# Substitutions in a nanobody against an archaeal DUF424 family protein

Target, an archaeal DUF424 family protein: MYVKIHPSGEKEVVAICDEVLIGKKLTQGELELNISESFYKGDKKSVEEVKEIMLASKNLNLVGEETIALAINLKILDKENIIEVCGVEHAQLFSN

Starting binder, a 112-residue nanobody: EVQLVESGGGLVQAGGSLRLSCVASGIDVLTNPLAWYRQPPGNERDWVATIQLTLISRADSVKGRFTVSRDNAKNTLYLQMNSLEPEDTATYYCWDDNNKIWGQGTLVTVSS

Backbone model:
């Protein structure tokens, strides 16, 4: 999985994406999900590294079946908060 | 204090293009969902598009013609409008639903 950290003021957003999805631009109905290299193609991380990052992060942007499954397994993401665009799962998690 | 300032409106011929800007202050455009709305003369405000991080949604009436983007370094939201039609004539507003803040709007007039 790729992990990329985006600083935003005093906050950060951690983008986590399944590797095979990088570069895809998906459109379904009113929704567009752009899985751009600039936002998602960060450092490759192992599953164990990604789990640690997910638990330590307040703001997550998650794309892909493998990435979403990890977040559900860690109980930080509810299935009802997952959207799907062209068969690709996406969720955004925000903590204050 | 949260402020949204739109710009880039003007008069354009049908088939033309414009890019609108919404400069935000007091919020971060990366983490705060923002939307474009438009108000045609004599009508209510209609939703045009929303951007939240990498997820964009757009009204069917503008799909394929309008593109939403942002520049995080400038804290600015953009609306690229292509293939403009007279029916796109409206005042365009930037909206922050979290803080319930509208911009002042920028007028777009599309002539036939």
């Amino acid at each position: 999985m790729y992990v990329k950290i985006h600083p935003s003021g005093e906050k950060e957003v951690v983008a986590i994406c399944d590797e095979v999805l990088i570069g895809k631009k998906l459109t379904q109905g009113e929704l567009e999900l752009n899985i751009s290299e600039s936002f998602y193609k960060g450092d490759k991380k192992s599953v164990e590294e990604v789990k640690e990052i997910m638990l330590a992060s307040k703001n997550l942007n998650l794309v892909g079946e493998e990435t979403i499954a990890l977040a559900i397994n860690l109980k930080i993401l509810d299935k009802e908060n997952i959207i799907e665009v062209c068969g690709v799962e996406h969720a955004q998690l925000f903590s204050n | 204090e949260v402020q949204l300032v739109e710009s880039g409106g003007g008069l354009v011929q049908a088939g033309g293009s414009l890019r609108l800007s919404c400069v935000a202050s007091g919020i971060d455009v990366l983490t705060n969902p923002l939307a474009w709305y438009r108000q045609p003369p004599g009508n209510e405000r209609d939703w045009v598009a929303t951007i939240q991080l990498t997820l964009i949604s757009r009204a069917d009436s503008v799909k394929g013609r309008f593109t939403v983007s942002r520049d995080n370094a400038k804290n600015t939201l953009y609306l690229q409008m292509n293939s403009l039609e007279p029916e796109d004539t409206a005042t365009y507003y930037c909206w922050d639903d979290n803080n319930k803040i509208w911009g002042q709007g920028t007028l777009v007039t599309v002539s036939s």

The site was mostly strands, including target V13, L31 to N34, N61, H90, Q92 and F94, alongside helical F39 and Y40. Initially, the binder's CDR1 lay by target S8, while CDR2 packed across the site and paired its backbone with target E30 and E32. Numbering is sequential along each chain, not an antibody scheme.

Every structure and outcome here was computed, and none was measured in an assay.

## Q52N, L53E and R58Y

Introducing Q52N, L53E and R58Y into CDR2 decreased predicted affinity, and no reliable pose emerged. Binder Q52 and L53 had both packed against target Q92 and F94, while binder R58 had formed a salt bridge with target E32. Adding charge to a largely nonpolar patch or removing that bridge could each explain the loss.

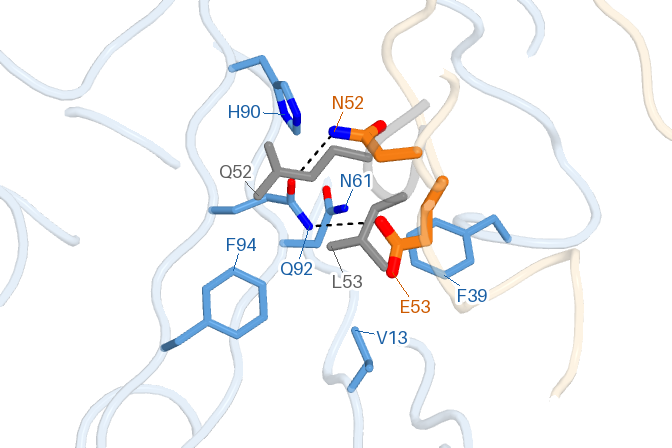
Binder L53E and Q52N near target V13, N61, Q92 and F94, with old side chains gray, new ones orange and target residues blue. Throughout, dashed lines are the polar contacts of just the one model drawn; the text goes by what most predictions agree on, which may be fewer bonds.

## I56S and R58G

Given I56S and R58G, the variant was expected to bind less well than the best design so far, still the start. Binder I56 and R58 had made backbone hydrogen bonds with target E32 and E30, respectively. The new pose was uncertain; serine and glycine may have loosened this strand-like pairing, and glycine cannot form a salt bridge.

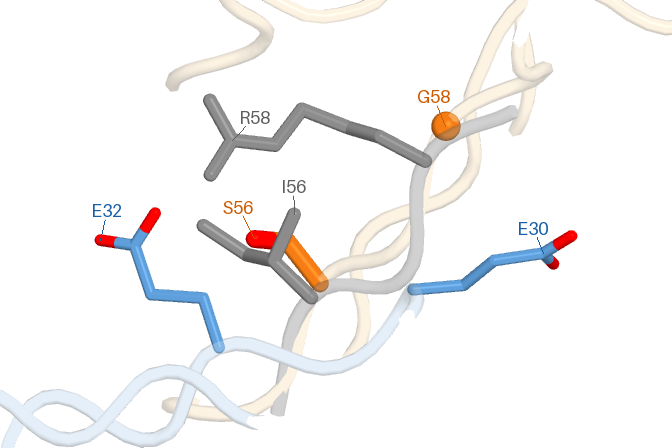
Binder I56S and R58G beside target E30 and E32.

## D28I

What D28I did was reduce predicted binding. Binder D28 in CDR1 had hydrogen-bonded to target S8, which an isoleucine side chain cannot do. That bond may have mattered here, though the model could not place the variant confidently.

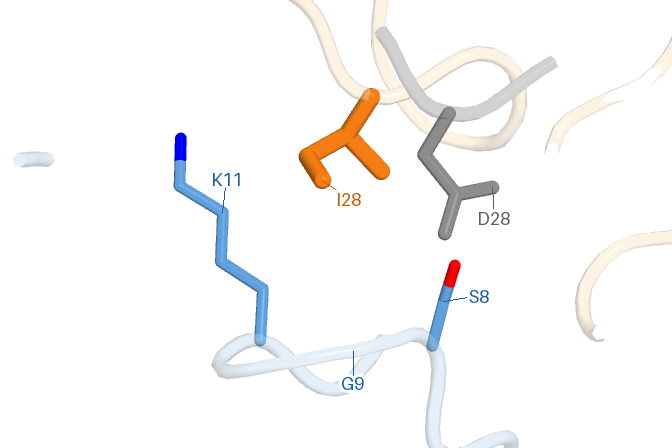
Binder D28I near target S8, G9 and K11.

## L55R

The target was predicted to associate less readily with the L55R variant, whose placement was unresolved. Binder L55 had rested against target L31, I83 and H90, a largely hydrophobic surface that probably suited a long, charged side chain poorly.

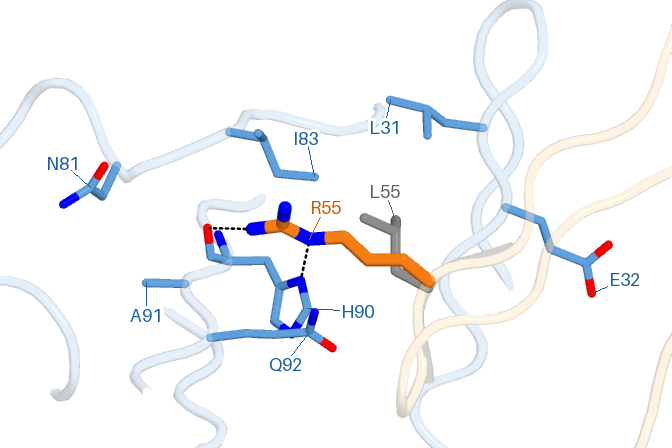
Binder L55R near target L31, I83 and H90.

## T54D and S57A

Scored T54D with S57A. Predicted verdict: neutral, so neither was kept. Like threonine, binder D54 packed against target F39 and Y40 and hydrogen-bonded to Y40, and it added bonds to target N61, H90 and the N34 backbone. Binder L55 lost packing against target L31 and H90, perhaps offsetting this. Binder position 57 only grazed the target either way.

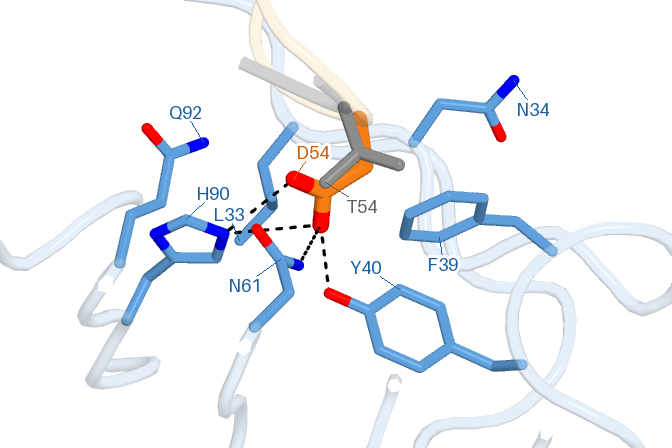
Binder T54D among target N34, F39, Y40, N61 and H90.

## R58K

Introducing R58K left predicted affinity essentially unchanged, and arginine stayed. Binder K58 preserved both the backbone bond with target E30 and the salt bridge with target E32, suggesting that either positive side chain could serve.

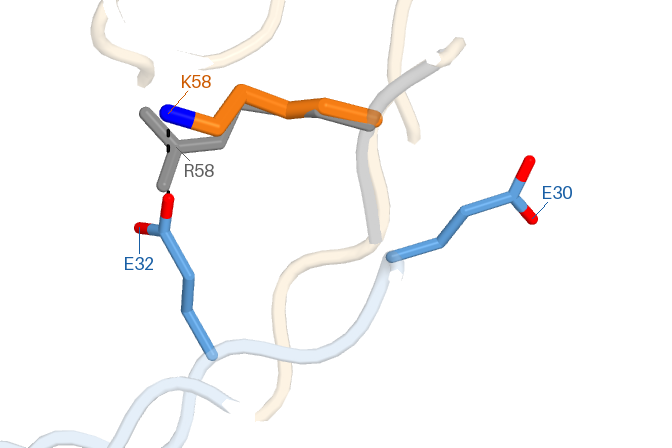
Binder R58K beside target E30 and E32.

## L55P and S57D

Given L55P and S57D, the variant was expected to fall far short of the best design so far in binding, and it had no dependable pose. Proline replaced a packing leucine and may have distorted the binder's backbone just before its pairing with the target. Binder D57 would also have brought negative charge near target E30.

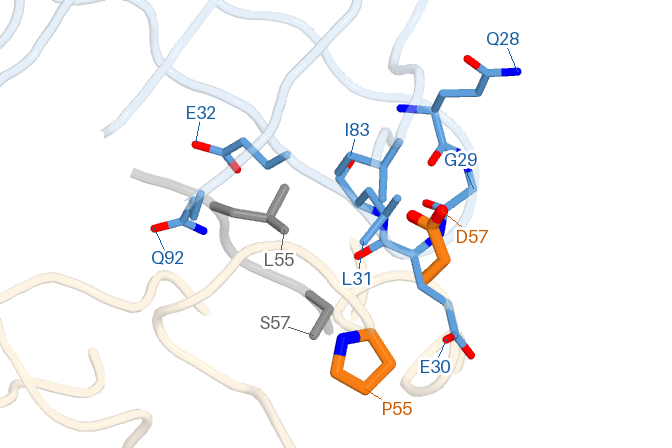
Binder L55P and S57D, overlaid on the earlier design's pose, near target E30, L31, E32 and I83.

## P33K

P33K boosted predicted binding and was carried forward. Neither proline nor lysine at this CDR1 position touched the target consistently, and binder Q52 and L55 each lost some packing. The contacts did not explain the gain; an indirect effect on loop shape was possible.

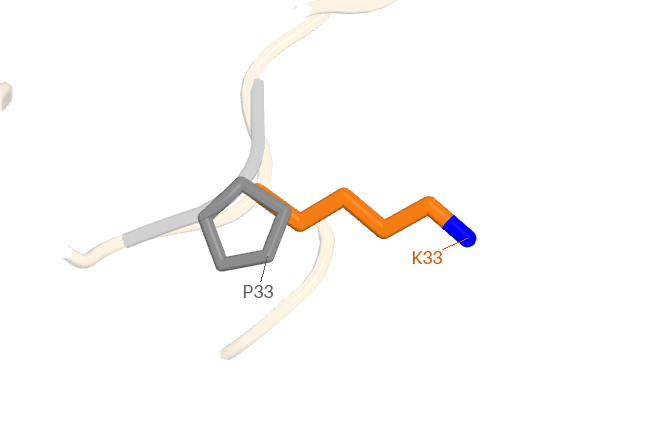
Binder P33K, with no target residue close enough to be drawn.

## T31S, T54V and S57G

The target was predicted to associate far less readily with the T31S, T54V and S57G variant, which could not be placed reliably. Binder T31 and S57 had been peripheral, but T54 had hydrogen-bonded to target Y40 and N61. Valine has threonine's shape without its hydroxyl, making it a plausible but unisolated cause.

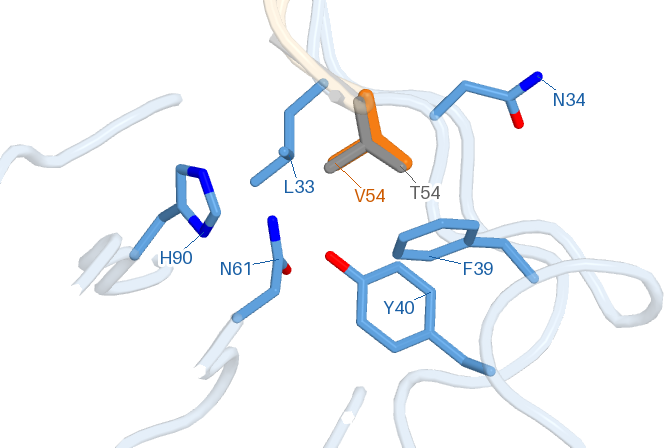
Binder T54V near target F39, Y40 and N61.

## D28F, T31D and K33P

Scored D28F, T31D and K33P. Predicted verdict: loss. Binder F28 packed against target S8 and G9, while binder D31 took over the hydrogen bond to S8. With that bond replaced, undoing the favorable P33K was a possible cause, although the three effects were not separated.

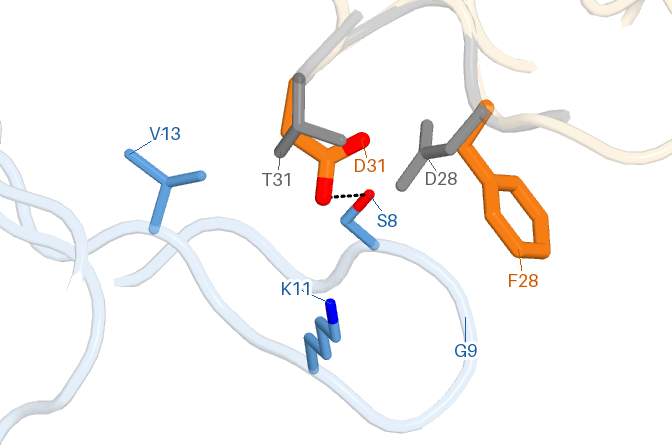
Binder D28F and T31D near target S8, G9 and V13.

## L53D

Introducing L53D sharply decreased predicted affinity and left no convincing pose. Binder L53 had packed against target V13, Q92 and F94. Aspartate is shorter and charged, so it probably gave up nonpolar contact while being costly to bury.

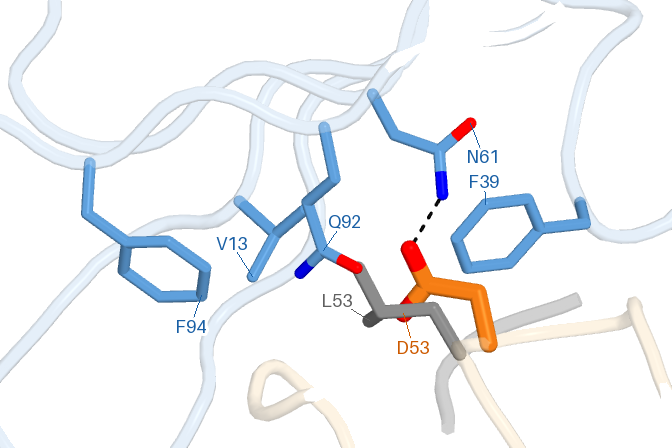
Binder L53D near target V13, F39, Q92 and F94.

## L53I, T54N and L55A

Given L53I, T54N and L55A, the variant was expected to bind far less well than the best design so far. Its pose was uncertain. Isoleucine changed the branching against target V13 and F94, asparagine altered the polar group facing target Y40, and alanine offered less bulk to target I83 and H90. Any of these could have spoiled CDR2's fit.

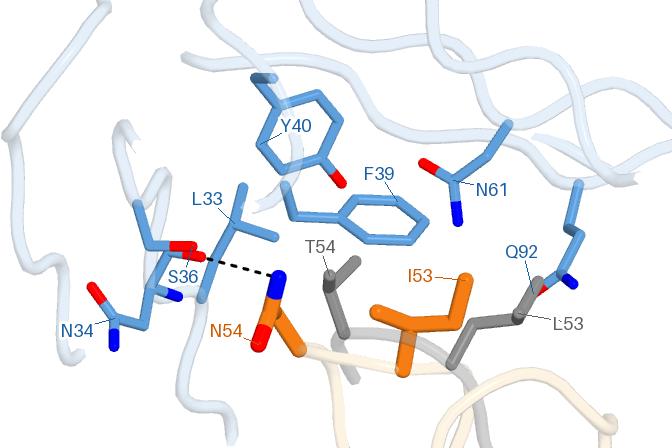
Binder T54N and L53I near target F39, Y40, N61 and Q92.

## T31H and L53S

Together, T31H and L53S greatly reduced predicted binding, with no trustworthy pose. Small, polar serine probably could not replace binder L53 against target V13 and F94. Histidine might also have crowded a spot where binder T31 had only brushed the target.

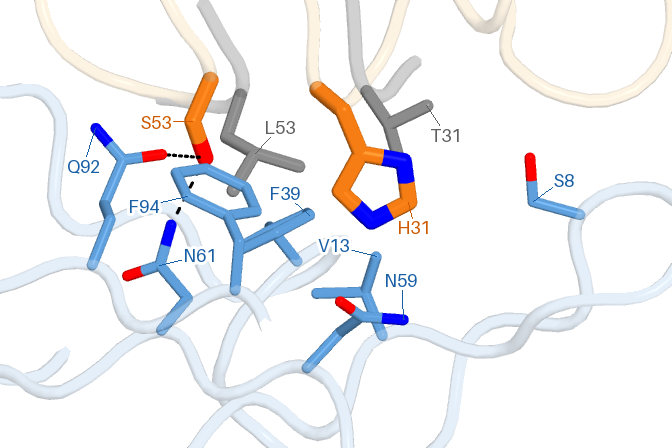
Binder L53S and T31H near target S8, V13, Q92 and F94.

## L30F and S57A

The target was predicted to associate more readily with the L30F and S57A variant, and both substitutions were kept. Binder L30 had packed only against target S8 in the preceding design, whereas F30 also reached target H6, V13 and F39. Binder A57 remained peripheral, so the ring's broader packing was the likelier explanation, though it was not tested alone.

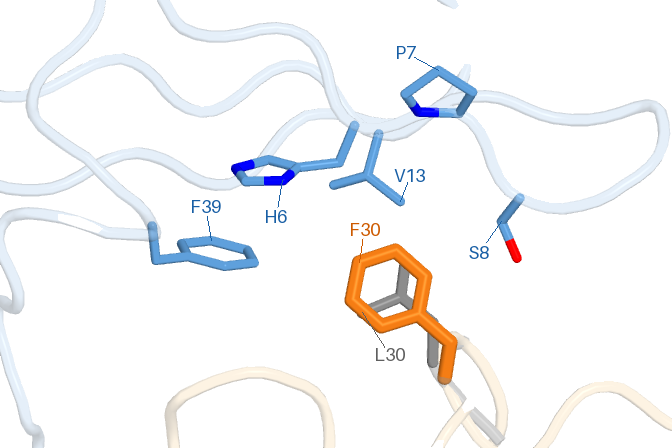
Binder L30F among target H6, S8, V13 and F39.

## D28I, T31D and N99T

Scored D28I, T31D and N99T. Predicted verdict: gain, and all were carried forward. Binder I28 gave up the hydrogen bond to target S8, but binder D31 supplied one. That handover may explain why D28I was tolerated here after losing on its own. Binder position 99 in CDR3 made no lasting contact before or after, and no single substitution could be credited.

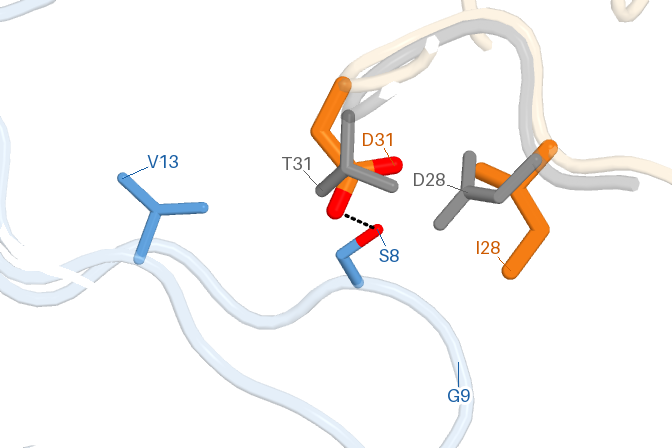
Binder T31D and D28I near target S8, G9 and V13.

## I28R and A59F

Introducing I28R and A59F decreased predicted affinity. Binder R28 packed against target S8, which isoleucine had only skimmed, and binder position 59 stayed marginal to target E30. Binder D60 traded a like-charge approach to target E30 for a hydrogen bond involving backbone. These seemingly helpful contacts did not explain the loss.

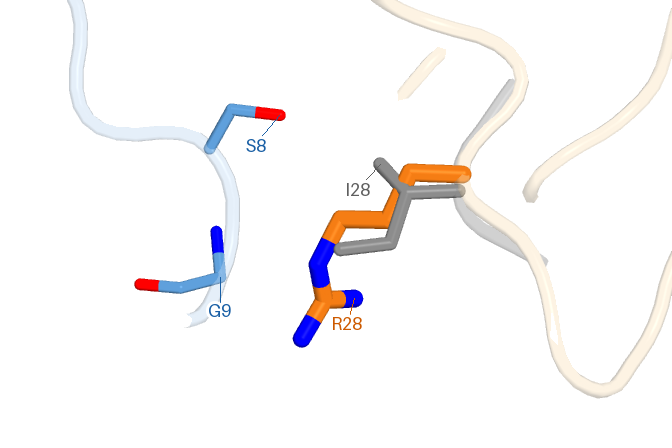
Binder I28R near target S8 and G9.

## F30V

Given F30V, the variant was expected to fall far below the best design so far in binding, and its pose was unresolved. Binder F30 had packed against target H6, S8 and F39. Valine, shorter than either phenylalanine or the original leucine, probably could not reach across this patch.

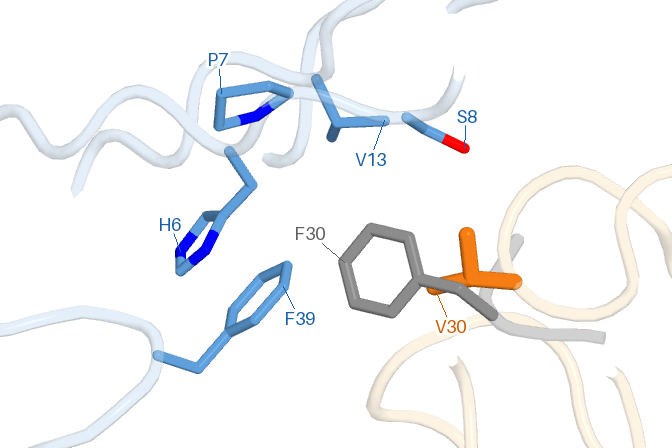
Binder F30V near target H6, S8, V13 and F39.

## R58K

In this later background, R58K again left predicted binding about as it was and was not kept. Binder K58 maintained the backbone bond with target E30 and the salt bridge with target E32, consistent with charge mattering more than the choice of basic residue.

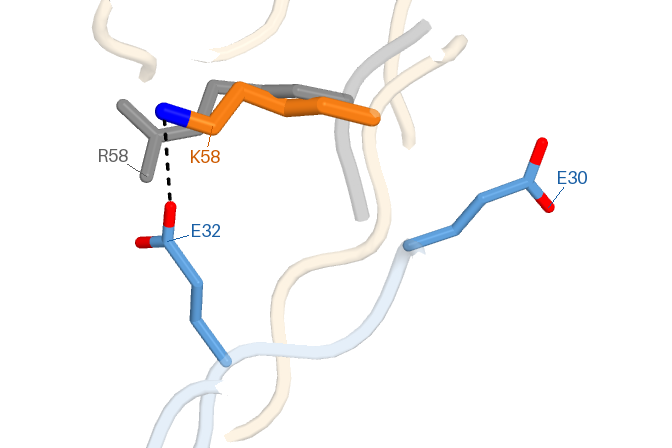
Binder R58K next to target E30 and E32.

## T54A

The target was predicted to associate far less readily with the T54A variant. Binder A54 retained the backbone bond with target N34 and packing against target Y40, but lost the hydrogen bond to Y40 and contact with target F39. Since aspartate had preserved both in a neutral candidate, these side-chain contacts probably mattered.

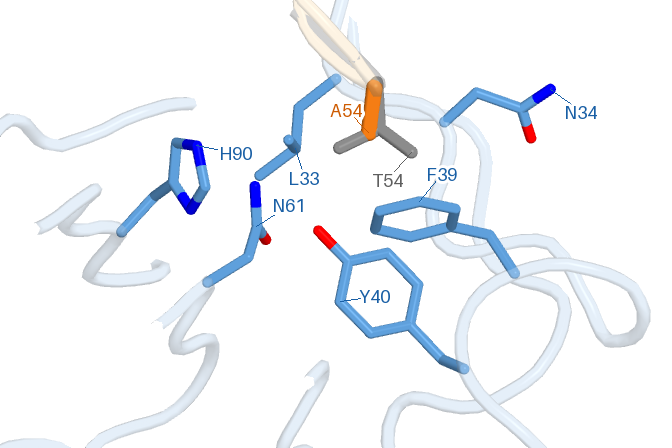
Binder T54A near target N34, F39 and Y40.

## The final design

The best design overall carried D28I, L30F, T31D, P33K, S57A and N99T. It was predicted to bind far better than the start, with moderate confidence in the modelled interface.

Final binder: EVQLVESGGGLVQAGGSLRLSCVASGIIVFDNKLAWYRQPPGNERDWVATIQLTLIARADSVKGRFTVSRDNAKNTLYLQMNSLEPEDTATYYCWDDNTKIWGQGTLVTVSS

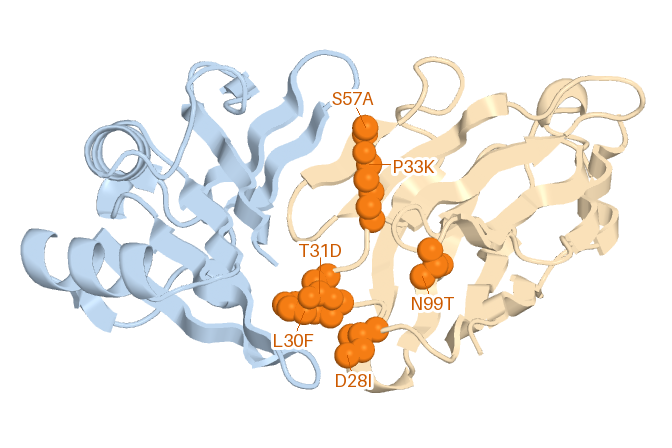
The final complex, with the target pale blue, the binder pale orange and side chains that differ from the start as orange spheres.

## What the predictions favored

CDR2 carried most of the interface. The predictions favored leucine at binder 53, finally against target F39 and N61, and at binder 55, against target L33, I83 and H90. Between them, binder 54 suited threonine, or apparently aspartate, able to pack against target F39 and hydrogen-bond to Y40. Binder Q52 lay against target Q92 and F94. Binder 56 and 58 paired with the target's backbone, with arginine or lysine at 58 complementing target E32.

In CDR1, the predictions favored a large hydrophobic residue at binder 30, phenylalanine in the best design, and a hydrogen-bond partner for target S8, supplied by aspartate at binder 28 or 31. Lysine was preferred to proline at binder 33, for unclear reasons.

The clearest things to avoid were charge at binder 53 or 55, smaller side chains at 30 or 54, and removing the partner for target S8 without a replacement. Proline or glycine around the paired CDR2 backbone also looked unfavorable, though these appeared only alongside other substitutions.